Researcher: The target is an antibiotic biosynthesis monooxygenase from Alphaproteobacteria: MIIVNGKIETGTAEDIERVSAALRARMERTRQEPGCIDYSFAIEVGAPNVMHVLEKWESEDALNTHLQVPDEAFSQAIATANVKSASIIAYTATGERVLR

The starting binder is a nanobody: QVQLQESGGGLVQAGGSLRLSCAASERTVILGQVGWFRQAPGREREFLAQIDIGYGIPYYAESVKDRTTISRDNAKNTVYLEMNNLNADDTGIYFCAAIRNGTSLEDGVADYWGQGTQVTVSS

Co-folded model of the target and the binder:
Amino acid sequence: MIIVNGKIETGTAEDIERVSAALRARMERTRQEPGCIDYSFAIEVGAPNVMHVLEKWESEDALNTHLQVPDEAFSQAIATANVKSASIIAYTATGERVLR
Amino acid sequence: QVQLQESGGGLVQAGGSLRLSCAASERTVILGQVGWFRQAPGREREFLAQIDIGYGIPYYAESVKDRTTISRDNAKNTVYLEMNNLNADDTGIYFCAAIRNGTSLEDGVADYWGQGTQVTVSS
């Protein structure tokens, strides 16, 4: 199982708002892909120019297949978001423990 | 082992544009970042731009950001660099580079380097 965790900082909150339709469309399409368990963008409380990425995939093959899916509309939109920094990391998880 | 191959170099007139391609020998999705550097004769290699493969988020050196575009096409395992308003100072060898596990190429540390492609800007 693969967990993807990311943090993206834009110049302003308006930069995220401007691309929000593209973000929603990406989530809708990706959630229907084989092996996608969870796929979400979230705004950080108290930092409206900071967005978190939360993804969960059944396998590395599912993630790699997803990364090969063409999504030019998303790529073009995110290029206009005035991203100042980004860190997005995939982790291999060997188990789960329910906390609530 | 990933091999990177640059193409699209050559002679360009001042004020013109370049479009370079970096083709990977394996699927680019196994890489974290792919980027471009250049080296003018007698100078150190200079970072120009990078793009993350997963999301396509670009990052540019300040000196070139207003006239440079980096993009990627994961289906073709290729990363592109476009640069406009070229001048003589843009003459040099342009290198593609990639890092598998990292967030930045800016310090010049990369896992893979291409052979380079020559760009020469004429007046």

With each chain numbered sequentially, where do they meet?

Modeller: The binder's CDR2 loop reaches between target helices and strands. Its Tyr55 packs against target Phe41, Val53, Phe74 and Ile88 and hydrogen-bonds to target Glu55, while its Ile57 meets target Ile8 and Val83. In CDR1, Val29 rests on target Leu67 and Gln68. Every structure and outcome here is computed rather than measured.

Researcher: Should I expect the binder replacement Y55R to boost binding?

Modeller: No, expect a steep decline. The tyrosine's packing and hydrogen bond give way to no reliable pose. Arginine could pair with target Glu55, but its charge probably suits the hydrophobic surroundings poorly.

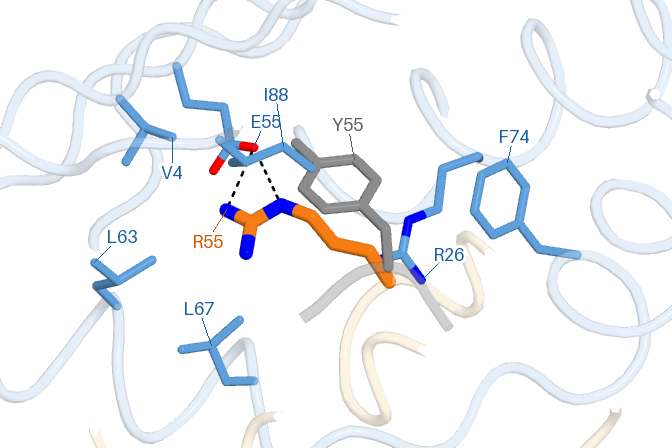
Y55R, with the old side chain gray, the new one orange, and target residues including Arg26, Glu55 and Phe74 blue. Here and below, any dashes link polar atoms that lie close in one sampled model; the discussion ignores those that don't recur across predictions.

Researcher: What is the expected affinity change for Y55Q?

Modeller: A large decrease, with the binder's placement uncertain. Glutamine can form hydrogen bonds, but presumably cannot replace the ring against target Phe74 and Ile88.

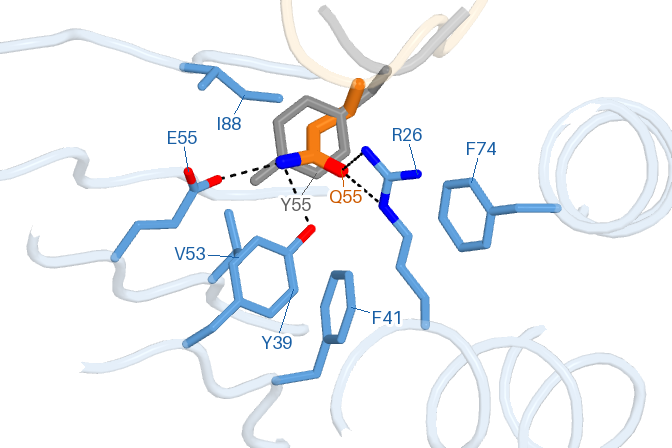
Y55Q with target Phe41, Val53, Glu55, Phe74 and Ile88.

Researcher: How does G56T compare with the working design?

Modeller: Its predicted affinity falls short. Gly56 in CDR2 only grazes target Ile78, and the threonine candidate has no dependable pose. A branched side chain may fit this loop awkwardly.

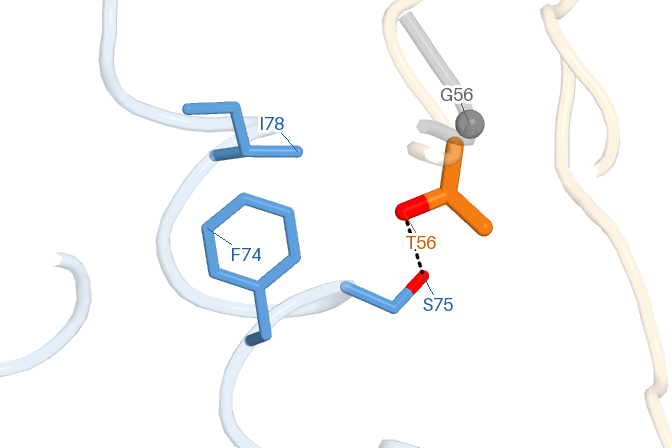
G56T with target Phe74, Ser75 and Ile78.

Researcher: Is D107G likely to strengthen binding?

Modeller: No, expect no change. Neither aspartate nor glycine at this CDR3 position keeps a steady hold on the target.

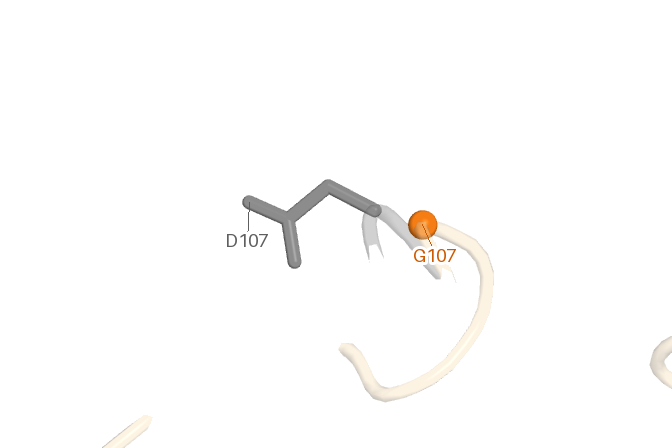
D107G, with no target residue near enough to draw.

Researcher: What affinity change is predicted for T103N?

Modeller: None to speak of. Thr103 in CDR3 brushes target Ser87, and asparagine, also small and polar, merely brushes Ala86 as well. The starting sequence remains the working design.

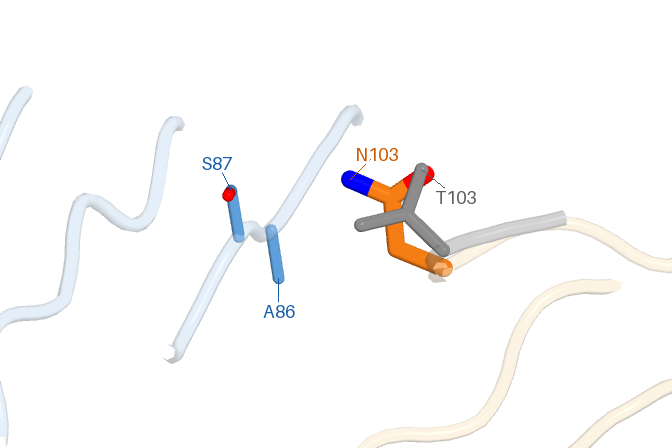
T103N with target Ala86 and Ser87.

Researcher: How does Y55I measure up?

Modeller: It falls short in predicted affinity and cannot be placed confidently. Isoleucine is hydrophobic, but lacks tyrosine's reach and the hydroxyl that bonds to target Glu55, so hydrophobicity alone seems insufficient.

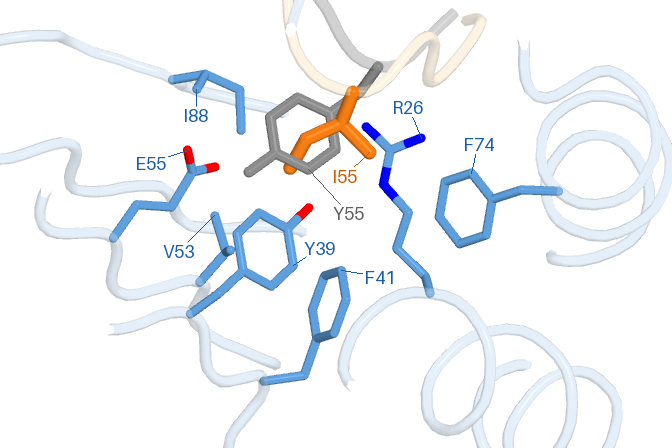
Y55I with target Phe41, Val53, Glu55 and Phe74.

Researcher: Should I expect tighter binding from Y55D?

Modeller: No, expect a large decline. No clear pose emerges. Aspartate removes the ring and would bring negative charge toward target Glu55, plausibly turning a partner into a source of repulsion.

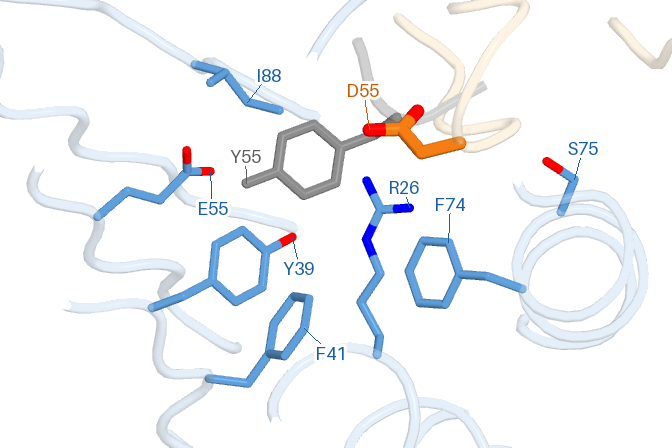
Y55D with target Arg26, Phe41, Glu55 and Phe74.

Researcher: What is the expected affinity change for T28K?

Modeller: An increase, so this becomes the working design. Neither residue at this CDR1 position contacts the target steadily. Elsewhere, binder Val29 leaves target Leu67 and Gln68, binder Ile30 gains packing on target Asn64, and the backbone of binder Gly54 hydrogen-bonds to target Arg26. The benefit appears indirect, perhaps through a shifted pose.

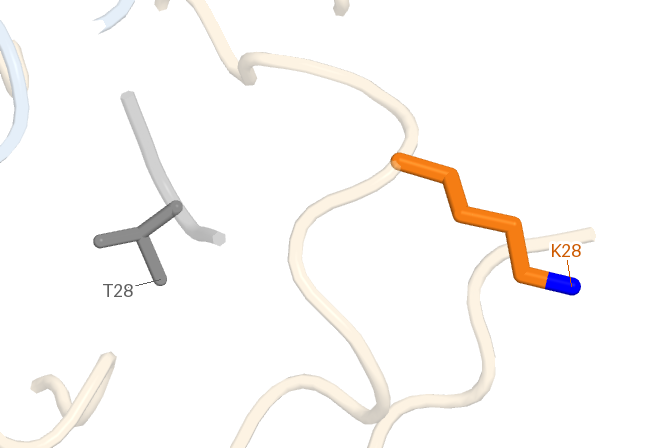
T28K, with the old binder laid onto the new pose and no target residue near enough to draw.

Researcher: How does I53L compare with that design?

Modeller: Its modelled binding is weaker. Either isomer in CDR2 only skims target Leu67. Binder Ile57 gains target Ala86, but binder Pro58 loses target Ala79, and framework Asn74 loses its hydrogen bond to the target's Leu67 backbone. Those losses may outweigh the gain.

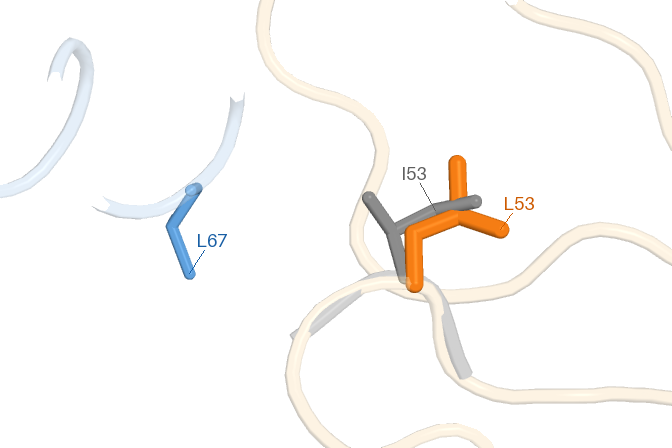
I53L with target Leu67.

Researcher: Should I expect I57L to boost binding?

Modeller: No, expect a decline. In the working design, Ile57 lies against target Ile78 and Val83, and leucine keeps only Ile78. Although binder Ile53 gains packing on target Leu67, leucine's branching seems a poorer match for this hydrophobic patch.

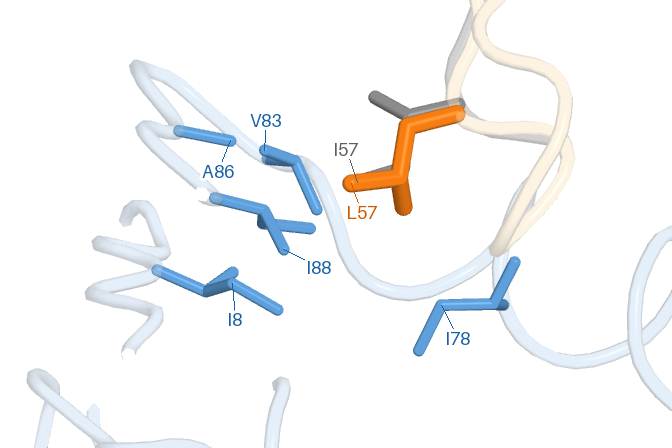
I57L with target Ile8, Ile78 and Val83.

Researcher: What is I30H predicted to do to affinity?

Modeller: Lower it sharply. Ile30 lies along a target helix, touching Asn64, Leu67 and Gln68, whereas the histidine candidate has no trustworthy pose. A polar ring probably substitutes poorly for that aliphatic packing.

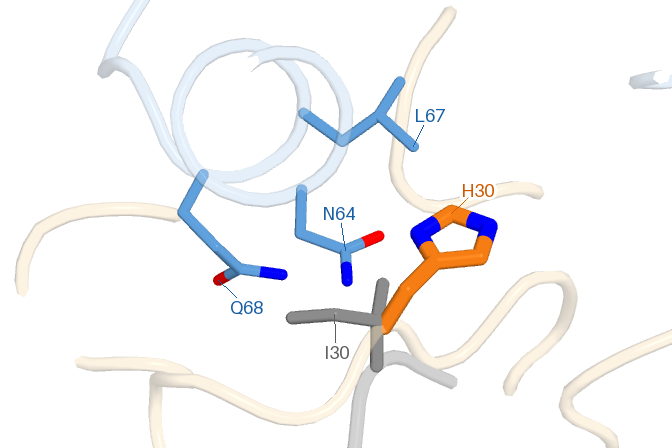
I30H with target Asn64, Leu67 and Gln68.

Researcher: Where does I57M stand against the working design?

Modeller: Below it in predicted affinity. Methionine keeps target Ile78 and Val83 and adds Ile8 and Ala86, but binder Tyr55 loses target Phe41 and Phe74. The longer chain may gain its contacts at the tyrosine's expense.

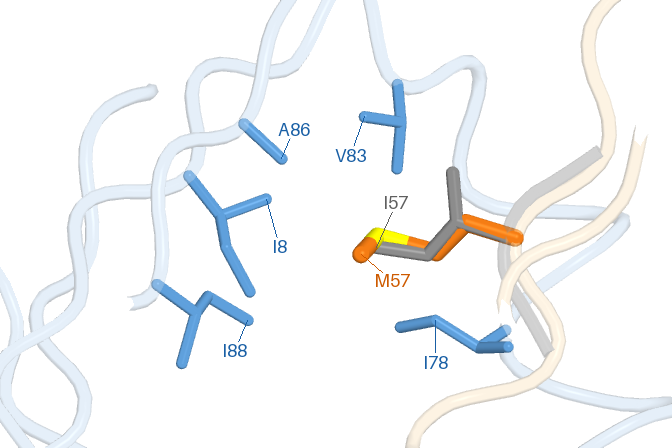
I57M with target Ile8, Ile78, Val83 and Ala86.

Researcher: Is Y55T likely to improve binding?

Modeller: No, expect a large drop, with no settled pose. Threonine has a hydroxyl, but is probably too short to reach target Glu55 or fill the ring's space.

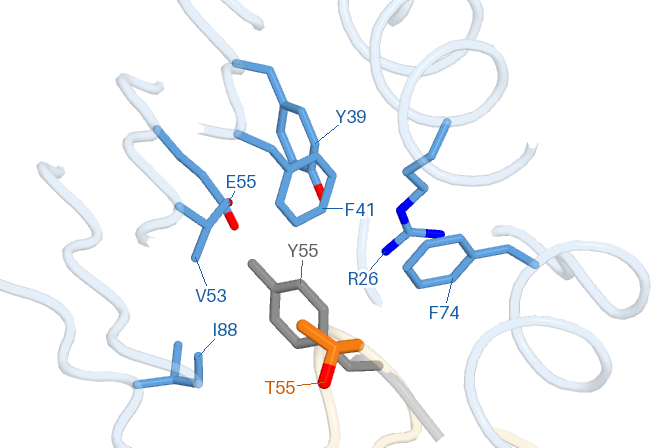
Y55T with target Phe41, Glu55, Phe74 and Ile88.

Researcher: What affinity change is expected for I30E?

Modeller: A decrease. Packing on target Asn64, Leu67 and Gln68 disappears, and the glutamate sits near target Glu60. Lost packing and repulsion between like charges could both contribute.

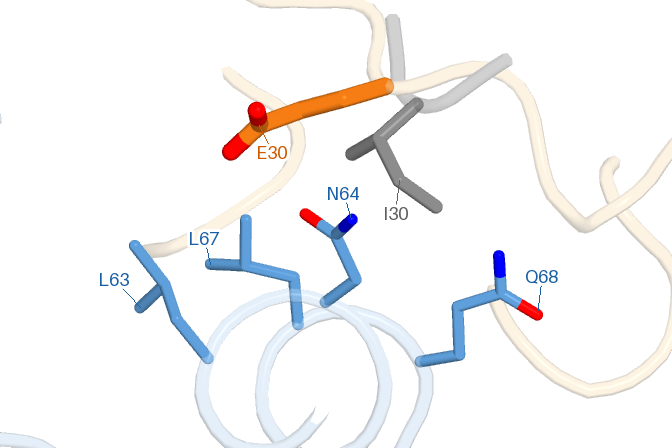
I30E with target Leu63, Asn64, Leu67 and Gln68.

Researcher: How does G54F compare with the working design?

Modeller: It outperforms it in predicted affinity and is carried forward with T28K. The backbone hydrogen bond to target Arg26 survives, and the new ring packs against target Leu67 and Ile88, apparently filling hydrophobic space that glycine leaves empty. Binder Ile53 and Asn74 also settle against Leu67, while binder Tyr55 trades target Phe41 for Ile8.

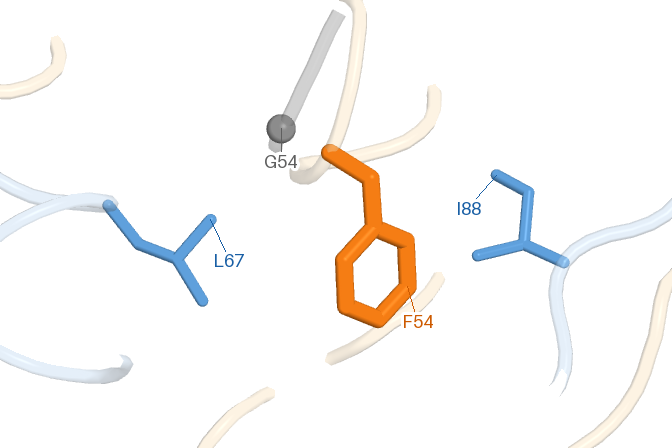
G54F with target Leu67 and Ile88.

Researcher: Should I expect G56S to boost binding?

Modeller: Yes, a boost is likely, and the replacement joins the working design. Where glycine grazes target Ile78, serine packs against target Ser75 and hydrogen-bonds to it. Binder Arg27 gains packing on target Gln68, and binder Tyr55 on target Glu55. Serine may fit where threonine's extra methyl does not, though the threonine candidate also lacks T28K and G54F.

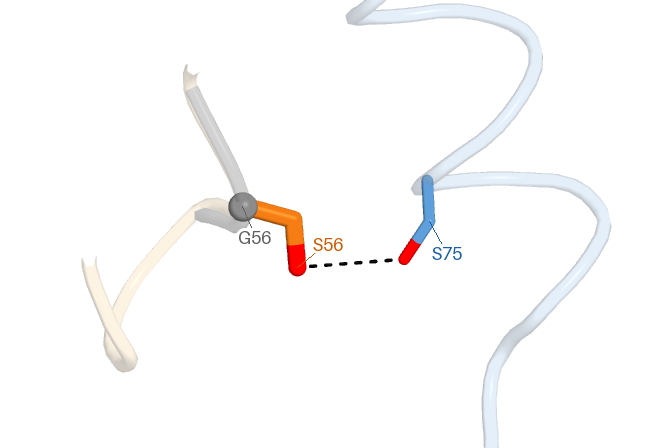
G56S with target Ser75.

Researcher: What is the expected affinity change for Y55W?

Modeller: A large decrease. Tryptophan keeps target Ile8, Val53, Phe74 and Ile88 and still hydrogen-bonds to Glu55, while trading packing on Glu55 for Gly6. Such similar contacts do not explain the drop, though the larger ring may strain the fit.

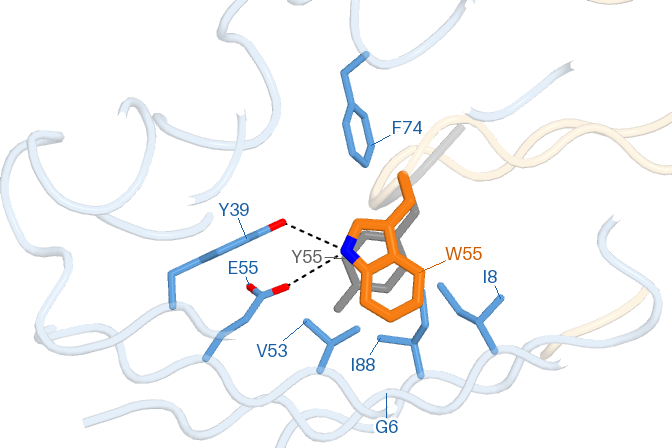
Y55W with target Gly6, Ile8, Val53, Glu55, Phe74 and Ile88.

Researcher: How does F54M fare against the working design?

Modeller: It matches it closely in predicted affinity, so Phe54 stays. Methionine preserves the backbone bond to target Arg26 and packing on Leu67 and Ile88, adding Val4 and Leu63. Hydrophobic bulk seems to matter here more than aromaticity.

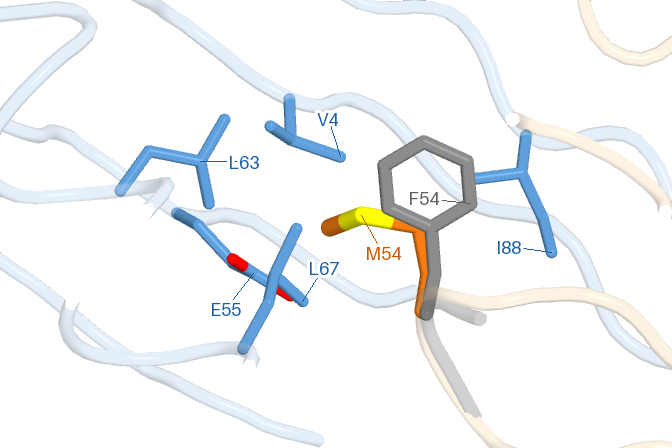
F54M with target Val4, Leu63, Leu67 and Ile88.

Researcher: Is Y55V likely to strengthen binding?

Modeller: No, expect a steep decline. Valine still touches target Phe74 and Ile88 but loses Ile8, Val53 and Glu55, hydrogen bond included. It appears too short to span the pocket.

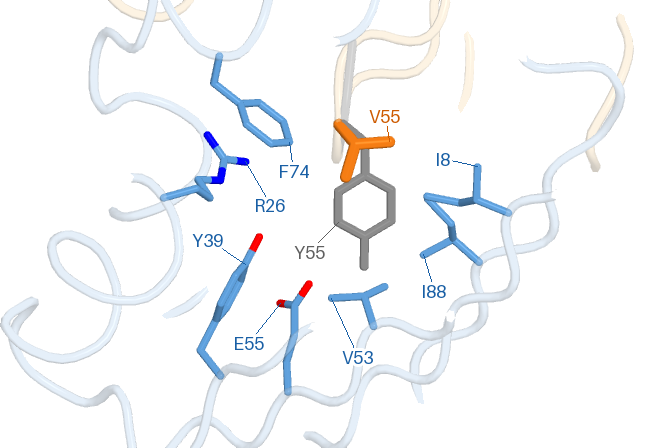
Y55V with target Ile8, Val53, Glu55, Phe74 and Ile88.

Researcher: Which design comes out best overall?

Modeller: T28K/G54F/G56S, which has a confidently modelled interface and is predicted to bind far better than the start: QVQLQESGGGLVQAGGSLRLSCAASERKVILGQVGWFRQAPGREREFLAQIDIFYSIPYYAESVKDRTTISRDNAKNTVYLEMNNLNADDTGIYFCAAIRNGTSLEDGVADYWGQGTQVTVSS

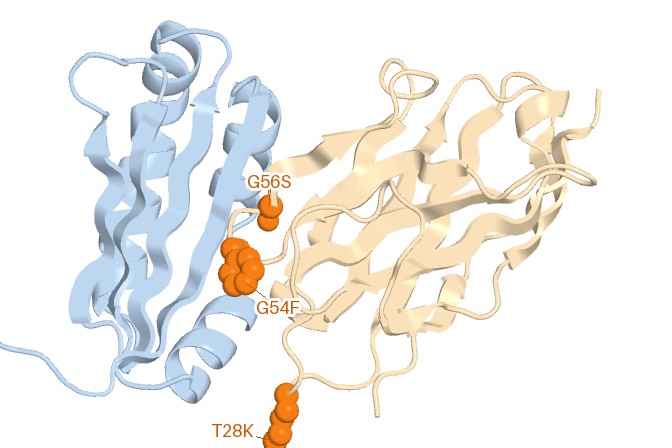
The whole final complex, with the target pale blue, the binder pale orange and the T28K/G54F/G56S side chains as orange spheres.

Researcher: What does this target want from a binder?

Modeller: The predictions favor an interface carried by CDR2. Binder position 55 wants tyrosine, which combines hydrophobic packing with a hydrogen bond to target Glu55. Position 54 suits phenylalanine or methionine against target Leu67 and Ile88, with its backbone bonded to Arg26. Position 56 favors serine facing target Ser75. Isoleucine is preferred at 53, against target Leu67, and at 57, against target Ile8, Ile78 and Val83.

In CDR1, they favor isoleucine at 30, on target Asn64 and Leu67, and lysine at 28, apparently indirectly. Binder Arg27 and Asn74 add support around target Gln68, while the CDR3 replacements make little difference.

They argue against smaller, larger or charged substitutes for Tyr55, histidine or glutamate at 30, and threonine at 56. Even leucine at 53 or 57, or methionine at 57, lowers predicted affinity, which suggests that shape matters there as well as hydrophobicity.